A binder for the small ribosomal subunit protein bS16 of bacteria faces a chemically mixed site. Aliphatic side chains on helices and loops lie among lysines, arginines and acidic residues, so covering the nonpolar surface also means accommodating polar groups that are otherwise surrounded by water. All structures and binding effects described here are computed, and none has been measured.

The target has the sequence: MSVRIRLSRLGRKKSPVYRIVVADSRCPRDGRFLDIVGAYSPRDNDQVTFKTEKLESWLQKGAMPTDTVARLIRKAKP

The starting design, a minibinder of 76 residues, is: ETVREALERNGFRVLRLEEGEYNIFAEVEYKGRIYRARLFYLYGDRLVGYAVPAEQAGLNPSERKDPLEVRIPIAQ

The predicted pose of the binder on its target:
């Protein structure tokens, strides 16, 4: 089972808001996910927050962020 | 500090290194064994990821043995 950390869109077309979710890489993008580890609001000053301990736990288990999530992880502060 | 320098300071002998914008792919020797790793920046001051023995790189994650967690400081 290959586990990814990816964005899951919640907002409307003009005001996208995302959850940052952990999901099986074989599941459809809008399908089920295993956990929620953060939120991303590009329109609200590119604000990103992570549930830090959850995020680190999934990374330690080998979850692989997408390129977009990896960028967000790099810019975030604990 | 470069990715190579950070890895070597932490006991990894770097054999191959490919740096993308957000992802780093490395082949390293650690304590006598060859590993392949995917690393990325965490919070701008860490390199994190997992390295698997090179002979296991084609296996499913559930079949892999002896994965090495990489979590090392890197100055940016």
């Amino acid at each position: 089972m290959s586990v990814r950390i990816r964005l899951s869109r919640l907002g409307r077309k003009k005001s996208p808001v995302y959850r940052i979710v952990v999901a099986d890489s074989r599941c459809p993008r809008d399908g089920r996910f295993l956990d929620i580890v953060g939120a991303y609001s590009p329109r609200d000053n590119d604000q990103v927050t992570f549930k830090t301990e959850k995020l680190e736990s999934w990374l330690q288990k080998g979850a692989m962020p997408t390129d977009t999530v990896a960028r967000l992880i790099r810019k975030a502060k604990p | 500090e470069t990715v190579r320098e950070a890895l070597e300071r932490n006991g990894f002998r770097v054999l191959r290194l490919e740096e993308g914008e957000y992802n780093i792919f490395a082949e390293v020797e650690y304590k006598g064994r060859i590993y392949r790793a995917r690393l990325f920046y965490l919070y701008g001051d860490r390199l994190v990821g997992y390295a698997v023995p090179a002979e296991q790189a084609g296996l499913n994650p559930s079949e892999r043995k002896d994965p090495l967690e990489v979590r090392i400081p890197i100055a940016q």

Each trial makes one or more replacements in the binder and is compared with the reference, which is the best design up to that point and initially the starting design.

Trial 1 combines Y43E, in a loop, with Y50M, on strand 4, and is predicted to bind more weakly. In the reference, binder Y43 lies against target T52, A76 and P78, while binder Y50 covers target Q60, K61 and G62 and hydrogen bonds to the Q60 backbone. The variant cannot be placed reliably on the target. Lost aromatic packing is a plausible cause, although neither replacement can be blamed alone.

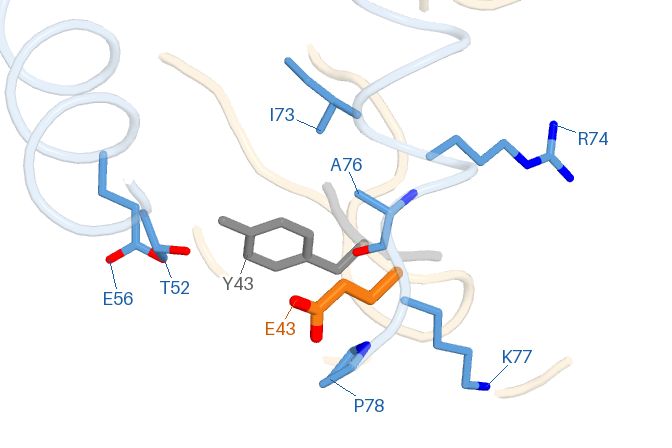
Y43E is shown with the old side chain in gray, the new one in orange, and target T52, E56, I73, R74, A76, K77 and P78 in blue. Throughout, dashed lines are the polar contacts of just the one model drawn; the discussion ignores those that don't recur across predictions.

Trial 2 pairs L42V on strand 3 with E69P on strand 5, for a large predicted gain. The leucine touches target I73, whereas the valine reaches both L59 and I73. Proline gives up the glutamate's hydrogen bond to target Q60 and has no consistent partner in this model. A compact, β-branched valine may suit both the strand and the aliphatic patch, but its share of the gain is not isolated. Both replacements enter the reference.

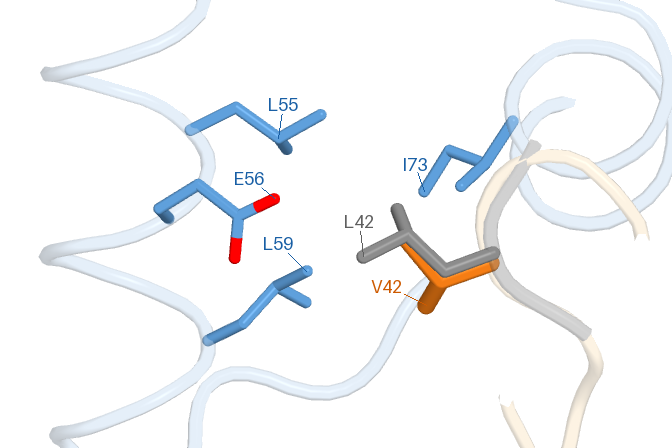
L42V is shown with target L55, E56, L59 and I73.

In trial 3, the loop replacement E21Q leaves predicted binding essentially unchanged. The glutamate only grazes target R74 and the glutamine makes no lasting contact, so this charge appears to matter little. The reference keeps E21.

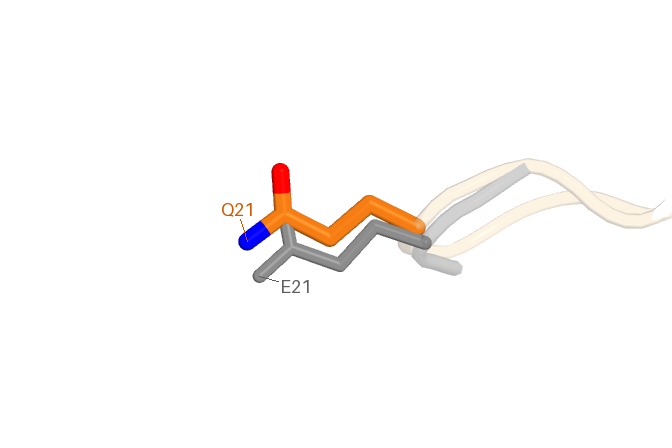
E21Q is shown with no target residue near enough to draw.

Trial 4 tests V42Y, which is expected to hurt greatly. Valine fits against target L59 and I73, but with tyrosine no dependable binding arrangement emerges. The ring is probably too large for this space.

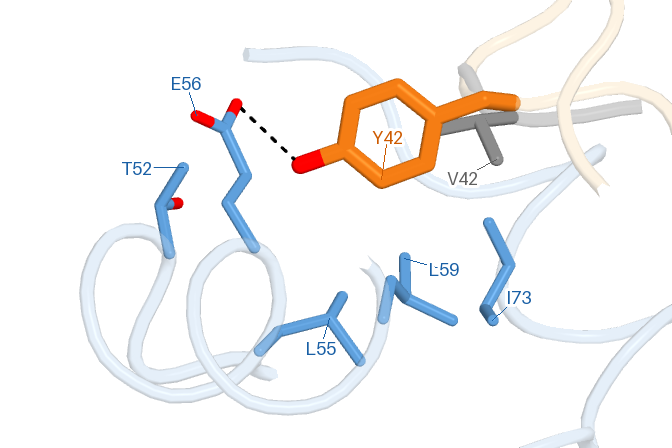
V42Y is shown among target T52, L55, E56, L59 and I73.

For the loop replacement N23P in trial 5, the predicted effect is strongly negative. The asparagine hydrogen bonds to target D67, while the variant's position on the target is uncertain. Proline cannot donate that bond and also restricts the loop backbone, and either property could be responsible.

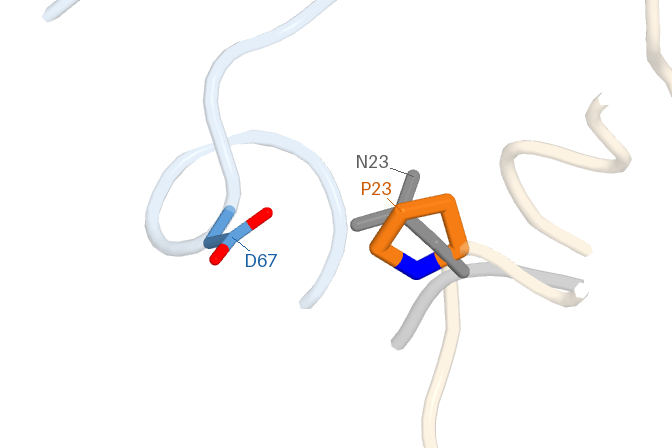
N23P is shown near target D67, with the variant laid onto the earlier design's pose.

Trial 6 joins Y22Q in the same loop to R71Y on strand 5 and gives a large predicted loss. In the reference, binder Y22 rests on target R71, and the binder's own R71 lightly touches target Q60. The variant yields no trustworthy complex. Removing a ring from the target's arginine may contribute, but the two effects cannot be separated.

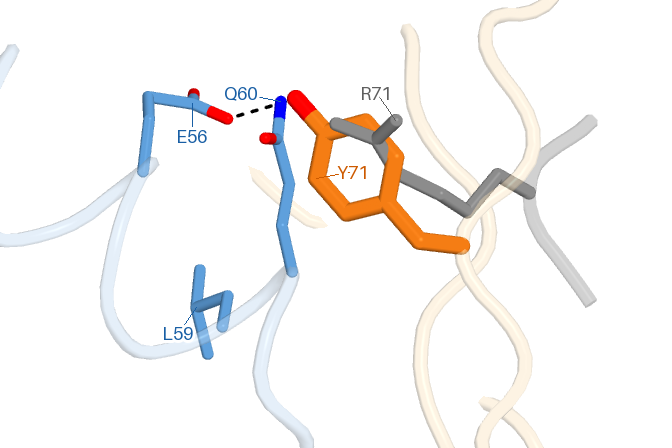
The binder's R71Y is shown with target E56, L59 and Q60.

With V42W, trial 7 is predicted to bind far more weakly. Tryptophan keeps the valine's contacts with target L59 and I73 and adds T52, L55 and E56. Elsewhere, however, hydrogen bonds from binder N23 to target D67 and from binder R38 to the target P65 backbone disappear, and binder F40 leaves target M64. Together with V42Y, this suggests that bulk here disturbs the wider fit, even when it touches more of the target.

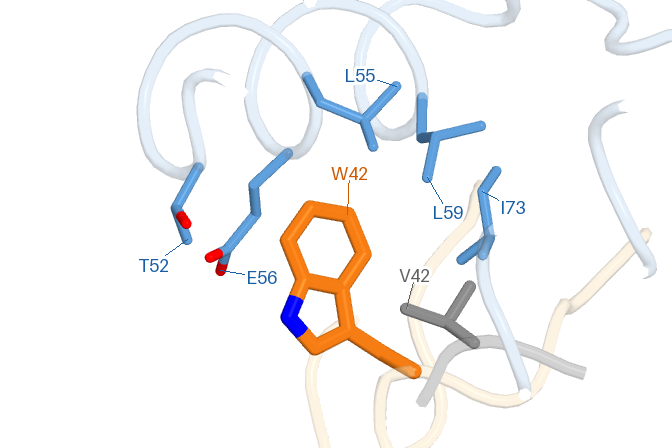
V42W is shown among target T52, L55, E56, L59 and I73.

Trial 8 makes R46L on strand 4, which is expected to help. A salt bridge to target E56 gives way to a glancing contact. Binder Y43 gains packing and a hydrogen bond with target T52, and binder Y22 reaches target A70, while binder V42 leaves target L59. The N23 and R38 hydrogen bonds vanish here too, so neither seems essential. Exposed salt bridges often barely repay the cost of shedding water, but these mixed changes offer no single explanation. L46 is carried forward.

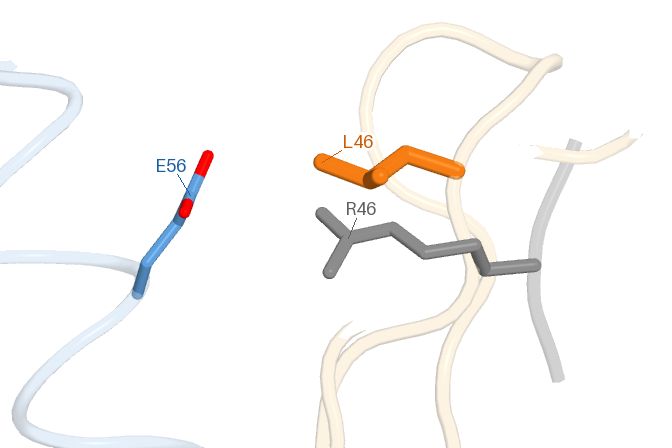
R46L is shown beside target E56.

Trial 9, Y22R together with R38P on strand 3, is predicted to bind worse. The new arginine still lies on target A70 and R71, but brings a positive charge close to that of R71. Proline preserves the contact with target M64, although other packing is lost, including that of binder F40 on target L59. Charge repulsion and a distorted strand are both possible causes.

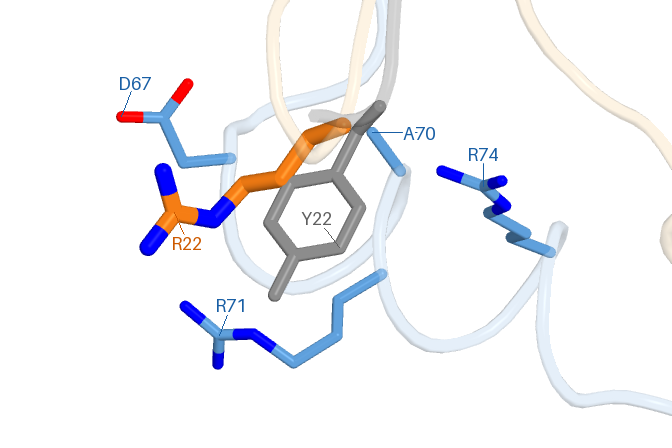
Y22R is shown with target D67, A70, R71 and R74.

The loop replacement P61L in trial 10 brings a large predicted loss. Proline skims target M1 and S2, whereas leucine settles against M1. New contacts form along binder strand 4, but the backbone hydrogen bonds from binder Y43 and G44 to target I73 and R74 are lost, as is the contact of binder F40 with target M64. The proline may maintain a shape that seats the binder well.

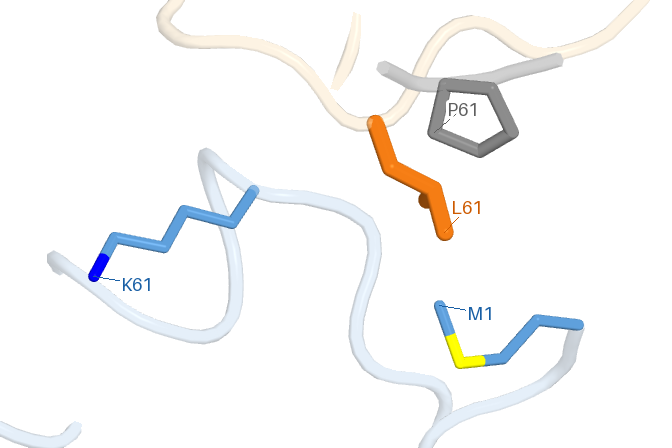
P61L is shown with target M1 and K61, with the old binder laid onto the new pose.

Trial 11 combines L46A and P69T, with no appreciable change in predicted binding. Alanine drops the leucine's marginal contact with target E56, and threonine leans on target Q60, as the proline does in the current reference. Both positions seem to tolerate small neutral residues, and neither replacement is kept.

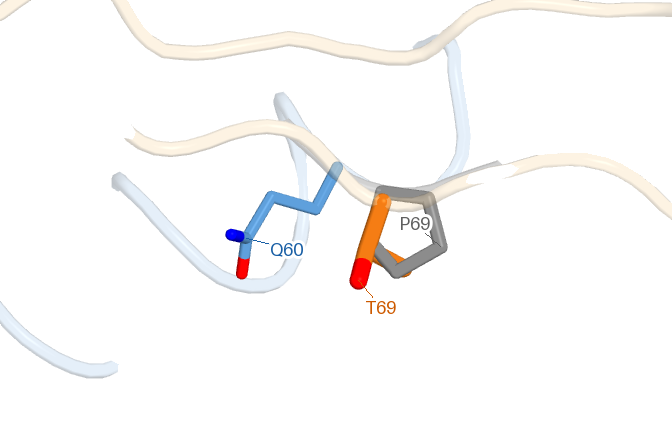
P69T is shown beside target Q60.

In trial 12, V70S on strand 5 is predicted to bind much worse. Both residues merely brush target Q60, so direct contact does not explain the result. As with P61L, binder Y43 and G44 lose their backbone hydrogen bonds and binder F40 leaves target M64. Valine may support the binder's sheet in a way that the small, polar serine cannot.

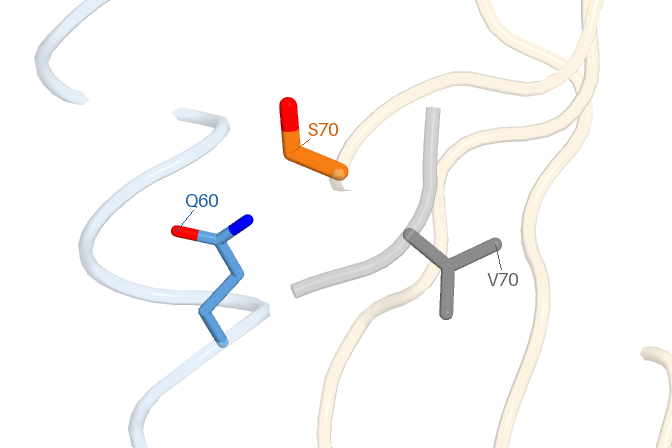
V70S is shown with target Q60, with the old binder laid onto the new pose.

Trial 13 introduces G44V in the loop after strand 3, and the predicted effect is negative. Glycine forms a backbone hydrogen bond with target R74, which valine hardly touches. That bond probably depends on a conformation that is easy for glycine and strained for a branched residue.

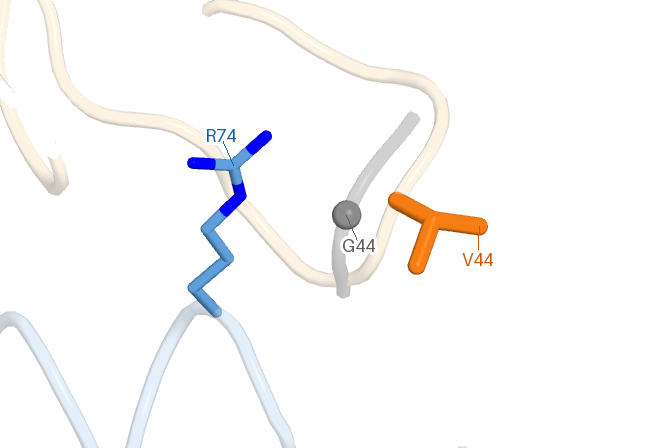
G44V is shown beside target R74.

Trial 14 places Y41P in strand 3 and is predicted to bind more tightly. The tyrosine's packing on target R74 is reduced to light contact with I73 and R74. Binder F40 now reaches target A70, while binder R71 loses packing against target E56. Proline may hold the neighboring residues in a favorable shape, though the contacts alone do not establish this. P41 joins the reference.

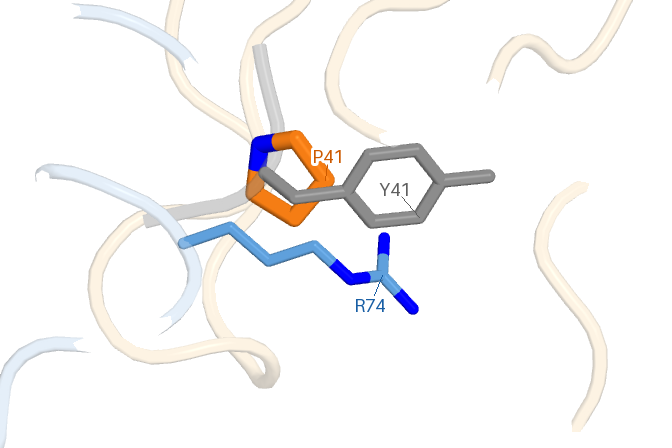
Y41P is shown beside target R74.

L46E and P69H, in trial 15, are expected to hurt severely. Glutamate puts a negative charge near target E56, where leucine is neutral. Histidine stays against target Q60 and adds a hydrogen bond to its backbone, yet binder F40 and Y43 lose target A70 and K77, respectively. Repulsion is a reasonable inference, but the histidine may share responsibility.

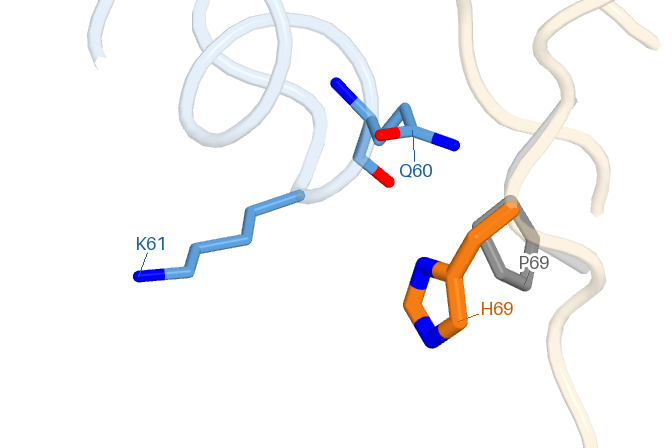
P69H is shown with target Q60 and K61.

Trial 16 makes Y43N, for a predicted loss. Asparagine retains the backbone hydrogen bond to target I73 and the contact with P78, but forfeits the hydrogen bond to target T52 and the packing on T52, A76 and K77. The tyrosine side chain therefore appears to contribute beyond its backbone, in keeping with trial 1.

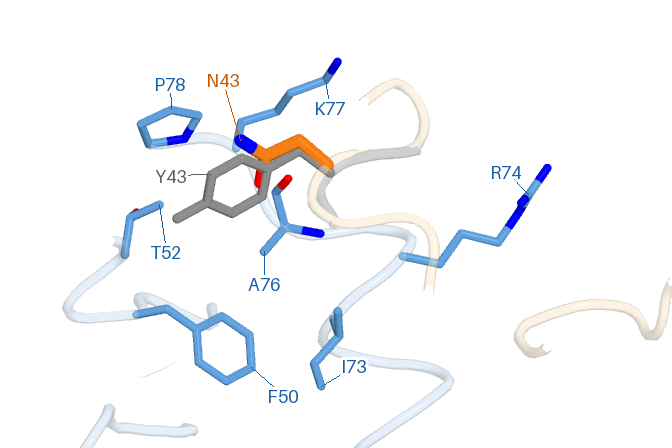
Y43N is shown with target F50, T52, I73, R74, A76, K77 and P78.

The best design overall is that of trial 14, which carries Y41P, L42V, R46L and E69P and is predicted to bind far more tightly than the start.

Its sequence is: ETVREALERNGFRVLRLEEGEYNIFAEVEYKGRIYRARLFPVYGDLLVGYAVPAEQAGLNPSERKDPLPVRIPIAQ

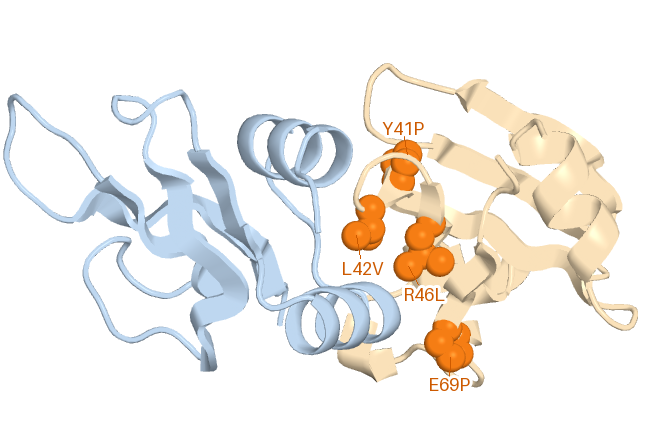
The whole final complex is shown with the target in pale blue, the binder in pale orange, and side chains that differ from the start as orange spheres.

The predictions favor an interface centered on binder strand 3 and the following loop. Binder F40 covers target L59, M64, P65 and A70, although no trial varies it. Position 42 is best served by a compact nonpolar side chain against target I73, position 43 by a tyrosine spanning target T52 and the C-terminal residues, and position 44 by glycine, with the backbones of 43 and 44 bonded to target I73 and R74. Around this center, binder Y22 lies on target A70 and R71, binder V48 and Y50 cover the target surface from E56 to G62, and binder R71 forms a salt bridge with target E56.

The models also favor proline at binder position 41 and neutral residues at 46 and 69, and they favor retaining binder P61 and V70 despite their scant contact with the target. They disfavor large aromatics at 42 and proline at 23 and, less certainly because those replacements come in pairs, like charges beside target E56 or R71.